Side-chain changes in a minibinder against an ABC transporter ATP-binding protein

The starting design was a 68-residue minibinder that set its first helix, two strands and nearby loops against helices and loops of its target, an ABC transporter ATP-binding protein. All structures and outcomes here were computed, and none has been backed by experiment.

Target sequence, possibly one domain of the protein: MDAMSREPVFHTSGLTKIYDQGEVEVRALRGVDLDLYAGELVVMLGASGSGKSTLLNILGGLDVPTGGDVRYRNVDLSKANDRELTRYRRDHVGFVFQFYNLIPSLTARENVAAVTEIARSPMTPEEALDLVGLKDRMDHFPAQLSGGEQQRVAIARAVAKRPDVLLCDEPTGALDSTTGILVLAALEKANQETGTTTVIITHNASIAGMGDRVITLSDGNISGEQRNTRRQDPHSLSW

Starting binder: MLSEESGKRIVKLIVKYYKEEGKRVELFQDPEDSDDYVLEVYDSDGNLLIFAFHDKEHIPDNVEVLDR

Co-folded model of the target and the binder:
Amino acid sequence: MDAMSREPVFHTSGLTKIYDQGEVEVRALRGVDLDLYAGELVVMLGASGSGKSTLLNILGGLDVPTGGDVRYRNVDLSKANDRELTRYRRDHVGFVFQFYNLIPSLTARENVAAVTEIARSPMTPEEALDLVGLKDRMDHFPAQLSGGEQQRVAIARAVAKRPDVLLCDEPTGALDSTTGILVLAALEKANQETGTTTVIITHNASIAGMGDRVITLSDGNISGEQRNTRRQDPHSLSW
Amino acid sequence: MLSEESGKRIVKLIVKYYKEEGKRVELFQDPEDSDDYVLEVYDSDGNLLIFAFHDKEHIPDNVEVLDR
Repeated sequence: MDAMSREPVFHTSGLTKIYDQGEVEVRALRGVDLDLYAGELVVMLGASGSGKSTLLNILGGLDVPTGGDVRYRNVDLSKANDRELTRYRRDHVGFVFQFYNLIPSLTARENVAAVTEIARSPMTPEEALDLVGLKDRMDHFPAQLSGGEQQRVAIARAVAKRPDVLLCDEPTGALDSTTGILVLAALEKANQETGTTTVIITHNASIAGMGDRVITLSDGNISGEQRNTRRQDPHSLSW
Repeated sequence: MLSEESGKRIVKLIVKYYKEEGKRVELFQDPEDSDDYVLEVYDSDGNLLIFAFHDKEHIPDNVEVLDR
């Protein structure tokens, strides 16, 4: 099925976000129109201050817009109350952040298990860790894992509940390119095997080729969009 | 899939760790499904970590369940 003939999973229209910091108003998003489609792997590029993290937080139900509309399928996120946003995040969204936020007193297996209890049809922690190549590290604590391994545990944690959407904020930002490639390969594999719509925000233009689409943000606006005819294999990336 | 003992241990460790890190930690019972519990952790940058579990036997006695 052609992506352009499908209904979008996310739709935004005129999306704005304004922070009032007393004497200074920060317009983090200035009218974003965006559609995202099921199963896509999207790379969202932008420098610090471009609005990319603000947009990702709104898509993830962590923040609300100041104006405009954001919809996930039939759910109007721009008008959702706290209870509805909590249910949205619980049922539909996985997050991967630059900093892993693993609980240091839990093993990798336990970190993943903590998010699967109320999922409808979760992966086991073992399946999720196997997906990211950590079958032999399941009973290690975070202190016994490299940064790249910790991030792959965080990916396993995010995908184990089988979310419809995986939102990744600078997932390789703390890693060198060799380790970062393993993390990106895990994200691509998760996208392919689970069909989860995946958004990777980053300032690193070198990874843009791995996505189906590349969206560029600048100063709170979408400044460009590119479609890749074929995804570049993460193992062939360099930076 | 977690035993009652393991679930209580994990919830207790999550709450302890994030409270000691100075983060806001809130635990809610879903009013529409009394078996569902949601634990939310708010980062100082506004990021939210969410842990959810479906069995009240995982809730330690010493953790306050808030009305939401």

On the binder's helix, Ile10, Ile14, Tyr17 and Tyr18 covered a largely nonpolar patch around target Ile103, Pro104 and Leu106. Its third strand ran from target Phe97, past Arg89, to Glu117 and Ile118. In a binder loop, Asp30 and Glu32 formed salt bridges with target Arg90 and Arg87, respectively.

Each mutant was made from, and compared with, the best design so far, called the reference. Residues belong to the binder unless marked as the target's.

1. Here Leu2 to Lys lowered predicted binding. Leu2 had rested against target Glu117, with a backbone hydrogen bond between them. Lysine might seem a natural partner for glutamate, but the mutant could not be placed reliably, so no new contacts were available to explain the loss.

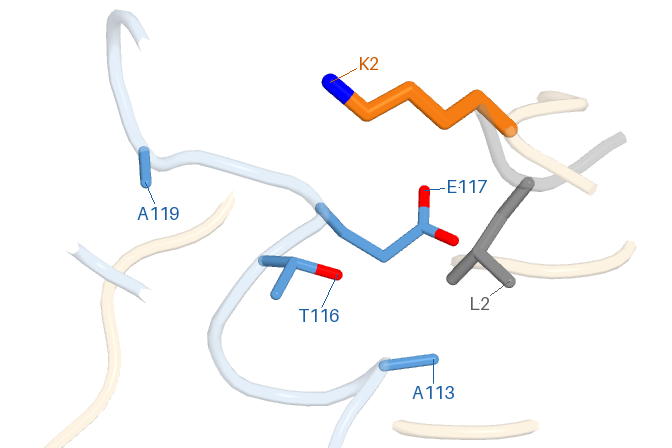
Leu2 to Lys near target Ala113, Thr116, Glu117 and Ala119, with the old side chain gray, the new one orange and target residues blue. Dashes in these pictures mark polar contacts in a single prediction; some don't hold up in repeat predictions, and the text doesn't count them.

2. Leu48 to Met brought no real change from the reference in modelled binding. Both side chains reached from the third strand to target Leu62 and Arg89, as suits a swap between similarly sized nonpolar residues. Contacts added elsewhere, Leu13 with target Ser105 and Asp30 with target Arg87, gave no clear advantage, and the start remained the reference.

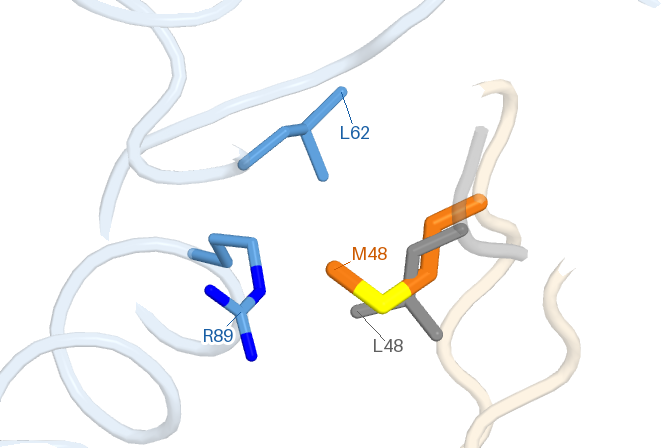
Leu48 to Met beside target Leu62 and Arg89.

3. Leu2 to His with Tyr17 to Phe was a loss for predicted binding. The original residues had touched target Glu117 and Pro104, respectively, and the mutant had no dependable binding mode. Given the first mutant, losing Leu2 was a reasonable suspect, although removing the tyrosine hydroxyl may also have mattered.

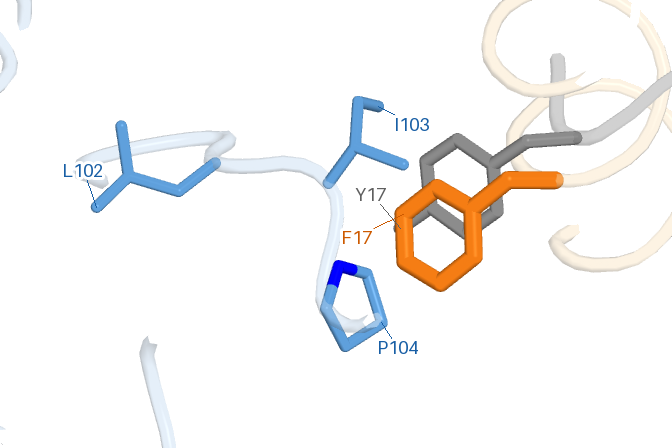
Tyr17 to Phe beside target Leu102, Ile103 and Pro104.

4. Here Met1 to Tyr and Phe53 to Asp reduced computed binding. Met1 had only grazed target Glu117, whereas Phe53 had lain against it. Putting a carboxylate near that glutamate could have traded packing for repulsion, but the mutant's placement was uncertain and neither mutation was tested alone.

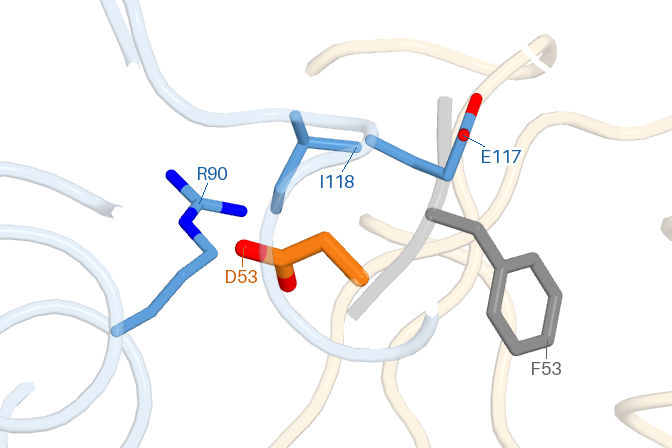
Phe53 to Asp, with the mutant overlaid on the earlier design's pose, near target Arg90, Glu117 and Ile118.

5. Tyr18 to Phe with Ile50 to Tyr was a large predicted improvement on the reference. Phe18 kept the contact with target Ile103 but gave up a hydrogen bond to the backbone of target Asn101. Ile50 had leaned on target Arg89, while Tyr50 only brushed target Asn101, Ala114, Val115 and Arg157. Elsewhere, Leu49 gained a backbone hydrogen bond to target Asn101, Ile10 reached target Ala114, and Phe51 met target Arg89. Asn47 and Leu49 left target Phe97, and Leu2 lost its hydrogen bond. The binder seemed to have settled into a better seat, though neither mutation could take the credit alone. Both were carried forward.

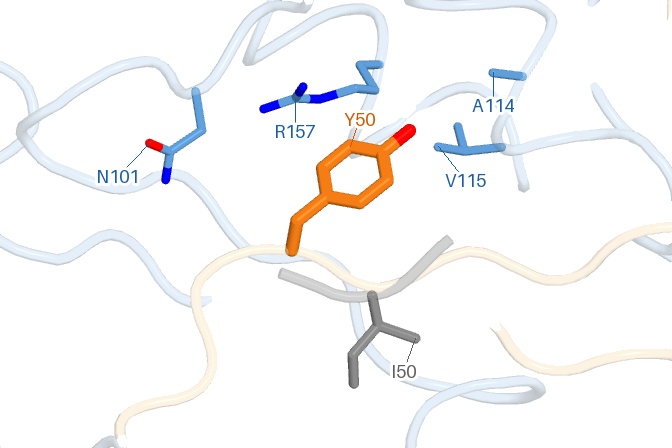
Ile50 to Tyr, with the old binder overlaid on the new pose, near target Asn101, Ala114, Val115 and Arg157.

6. Asp36 to Ile was a gain for predicted binding. This second-strand position lost a salt bridge to target Arg90 and stayed against target Ile118. Isoleucine probably made a better neighbour for that nonpolar side chain, and its branched shape also suits a strand. This mutant became the reference.

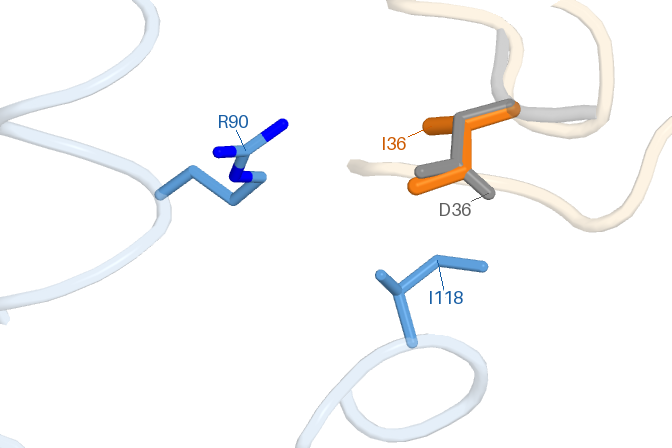
Asp36 to Ile with target Arg90 and Ile118.

7. Here His54 to Gln weakened modelled binding. The third-strand histidine had both touched and hydrogen-bonded to target Glu117, whereas glutamine bonded to the backbone of target Ala114. His58 also lost its hydrogen bond to target Glu117, and the return of Leu2's backbone bond apparently did not compensate.

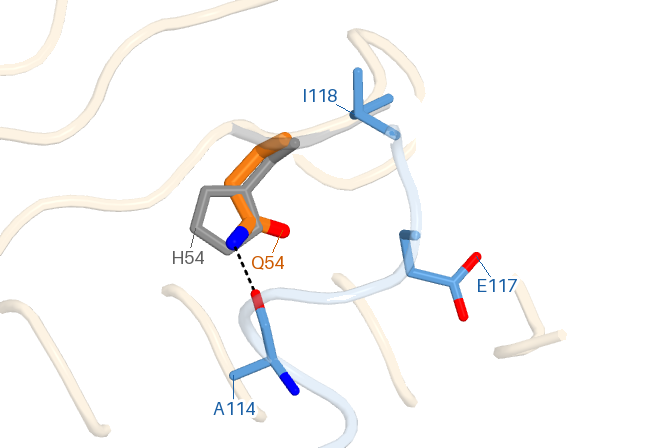
His54 to Gln near target Ala114, Glu117 and Ile118.

8. Glu32 to Asp came out level with the reference in predicted binding. The shorter acid still touched target Arg83 and paired with target Arg87, and it added a salt bridge to the former. Either acid seemed to suit these flexible arginines, and Glu32 stayed.

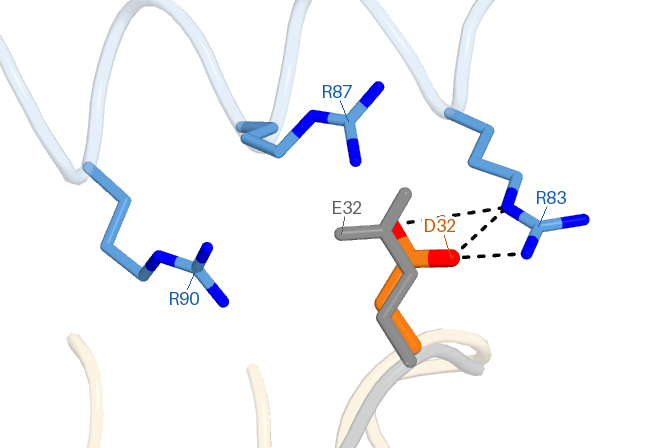
Glu32 to Asp with target Arg83, Arg87 and Arg90.

9. Asp55 to Ala was predicted to be binding-neutral. This third-strand residue hydrogen-bonded to target Glu117 through its backbone, and alanine did the same, which probably explained why the carboxylate was dispensable. The mutation was not kept.

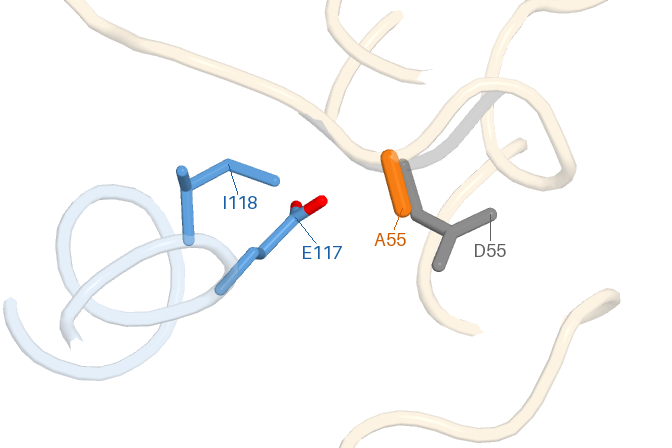
Asp55 to Ala beside target Glu117 and Ile118.

10. Here Asp30 to Tyr and His58 to Lys sharply lowered predicted binding. Tyr30 lay across target Arg83, Thr86 and Arg87 and hydrogen-bonded to the backbone of the first, but the salt bridge to target Arg90 was gone. Pro31 also left target Arg83, and Glu32 lost its bridge to target Arg87. Lys58 replaced a hydrogen bond to target Glu117 with a salt bridge. A bulky ring disturbing the acidic loop looked the likelier cause, though a cost from Lys58 could not be excluded.

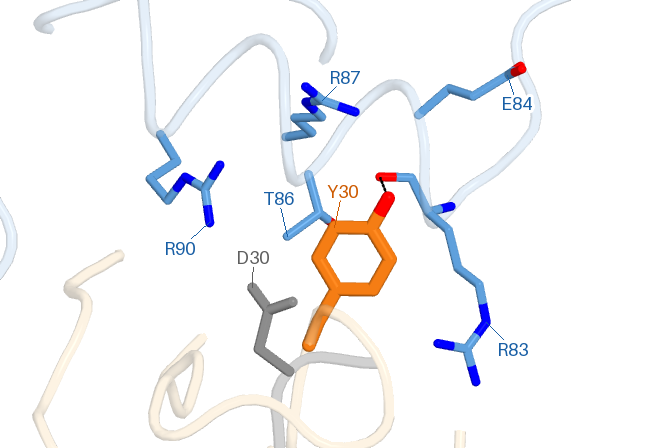
Asp30 to Tyr among target Arg83, Glu84, Thr86, Arg87 and Arg90.

11. Glu40 to Lys showed little change from the reference in computed binding. This second-strand position kept its hydrogen bond to target Thr86 and switched its salt bridge from target Arg89 to target Asp82. New bridges also joined Glu32 to target Arg83 and Arg68 to target Asp82, perhaps offsetting the positive charge now close to target Arg89. The reference stood.

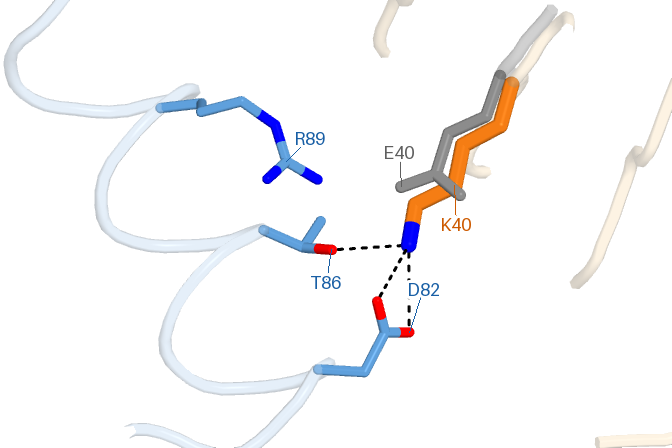
Glu40 to Lys with target Asp82, Thr86 and Arg89.

12. Val38 to Leu with Phe51 to Arg was a heavy loss for predicted binding. Val38 had sat against target Thr86, and Phe51 against target Arg89 and Phe95. No trustworthy complex emerged for the mutant. An arginine would plausibly be unwelcome in a partly nonpolar site beside another arginine, but the larger Leu38 may have contributed.

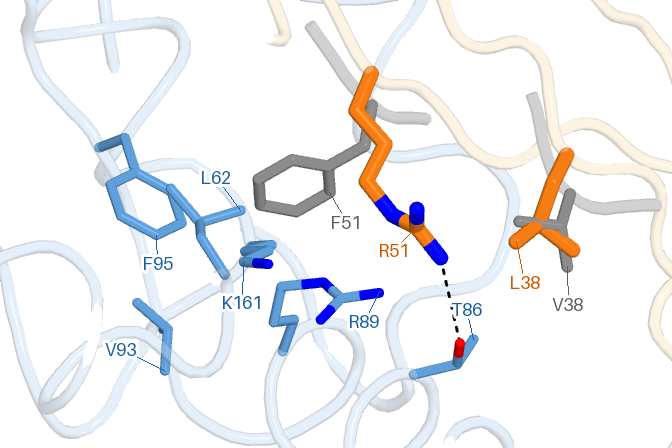
Phe51 to Arg and Val38 to Leu among target Leu62, Thr86, Arg89, Val93, Phe95 and Lys161.

13. Here His54 to Trp lowered expected binding. Tryptophan lay against target Ala114 and Glu117, but positions 54 and 58 both lost their hydrogen bonds to that glutamate. Leu13 left target Ser105, while Leu2 regained its backbone bond. The parallel with glutamine suggested that the histidines' hydrogen bonds mattered more than added bulk.

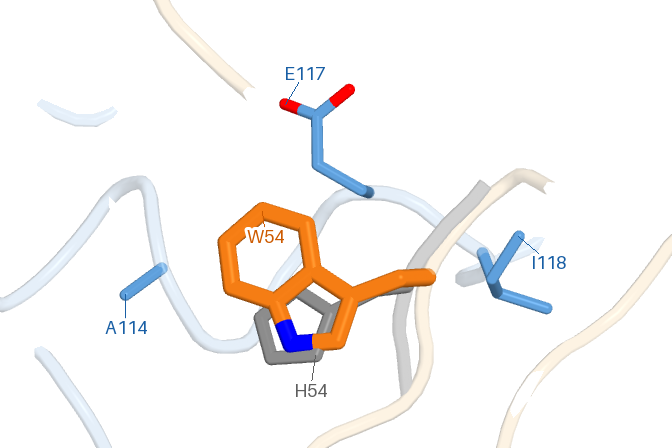
His54 to Trp near target Ala114, Glu117 and Ile118.

14. Ile14 to Leu with Phe51 to Leu was a large predicted regression from the reference. Leu14 still touched target Ile103, and Leu51 still touched target Arg89 and Phe95, so the direct contacts explained little. Ile36 gained contact with target Arg90, but Ile10 left target Glu110 and Leu13 left target Ser105 and Leu106. A change of shape at either mutated position may have loosened the helix's fit.

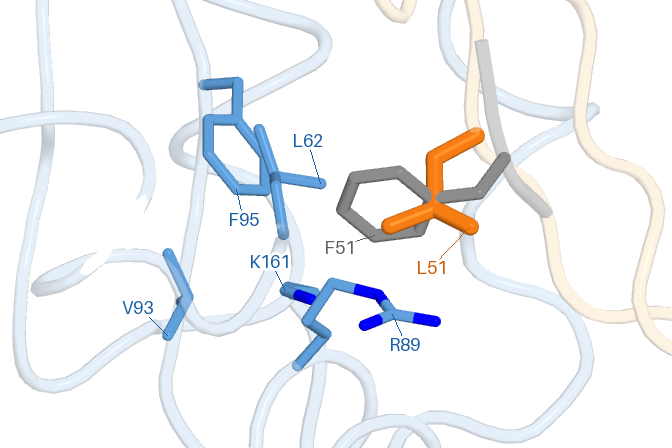
Phe51 to Leu among target Leu62, Arg89, Val93, Phe95 and Lys161.

15. Met1 to Gly, Glu40 to Asn and Leu48 to Met together were a gain for modelled binding. Position 1 had no lasting target contact before or after. Asn40 only skimmed target Arg89, giving up the salt bridge there and the hydrogen bond to target Thr86. Met48 stayed against target Leu62 and Arg89, and Glu32 added a bridge to target Arg83. These contacts did not clearly explain the gain, and Met48 alone had been neutral in an earlier background. All three mutations were carried forward.

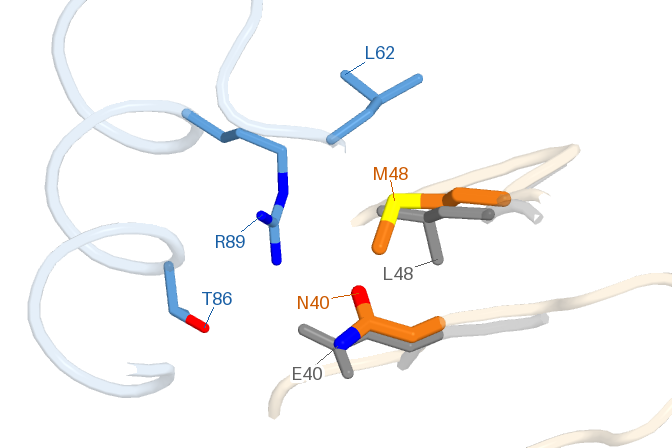
Leu48 to Met and Glu40 to Asn with target Leu62, Thr86 and Arg89.

16. Arg9 to Lys amounted to no change from the reference in predicted binding. Arg9, on the helix, had formed a salt bridge with target Glu110, while lysine found no consistent partner. That bridge apparently contributed little, and the reference kept Arg9.

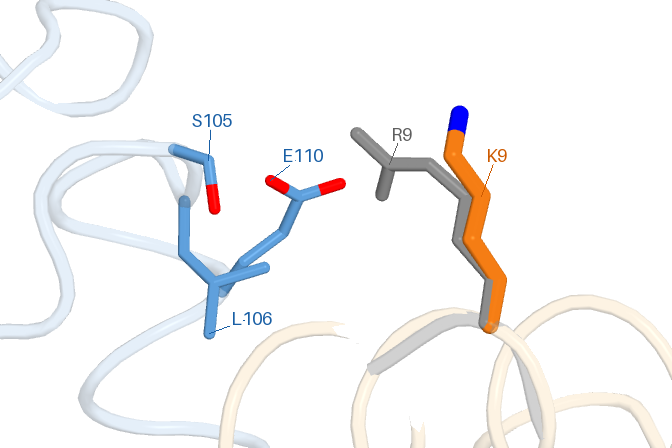
Arg9 to Lys near target Ser105, Leu106 and Glu110.

The best design overall was mutant 15, which had a confidently modelled interface and was predicted to bind far better than the start. It carried Met1 to Gly, Tyr18 to Phe, Asp36 to Ile, Glu40 to Asn, Leu48 to Met and Ile50 to Tyr.

Final binder: GLSEESGKRIVKLIVKYFKEEGKRVELFQDPEDSDIYVLNVYDSDGNMLYFAFHDKEHIPDNVEVLDR

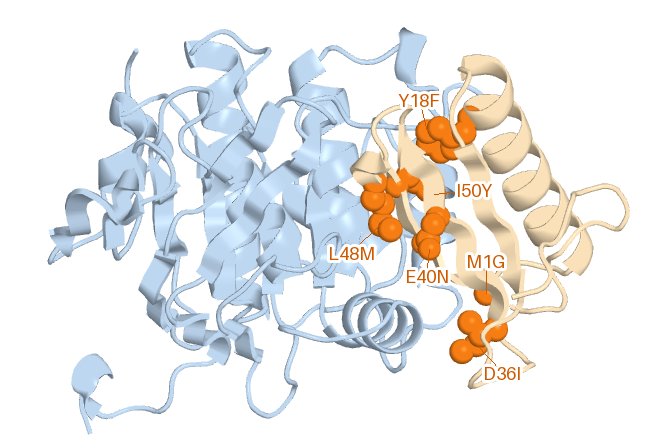
The final complex, with the target pale blue, the binder pale orange and side chains that differ from the start as orange spheres.

The predictions favored a nonpolar helix face over target Ile103 to Leu106, supplied by Ile10, Leu13, Ile14, Tyr17 and Phe18. On the strands, they favored Ile36 against target Ile118, Phe51 against target Arg89 and Phe95, and Phe53 against target Thr86, Arg89, Arg90 and Ile118. Tyr50 ended up against target Arg157, though its benefit was seen only together with Phe18. The preferred polar contacts were an acidic loop at positions 30 and 32 facing target Arg83, Arg87 and Arg90, and His54 and His58 hydrogen-bonding to target Glu117. Positions 9, 32, 40, 48 and 55 tolerated the substitutions tried.

The clearest things to avoid were the tested replacements of Leu2 and His54. With less certainty, because the mutations came in pairs, the predictions also disfavored charges at positions 51 and 53, a bulky ring at 30, and leucines at 14 and 51 together. Salt bridges at positions 9, 36 and 40 were dispensable, so close nonpolar fit and the hydrogen bonds to target Glu117 appeared to be better guides than charge pairing alone.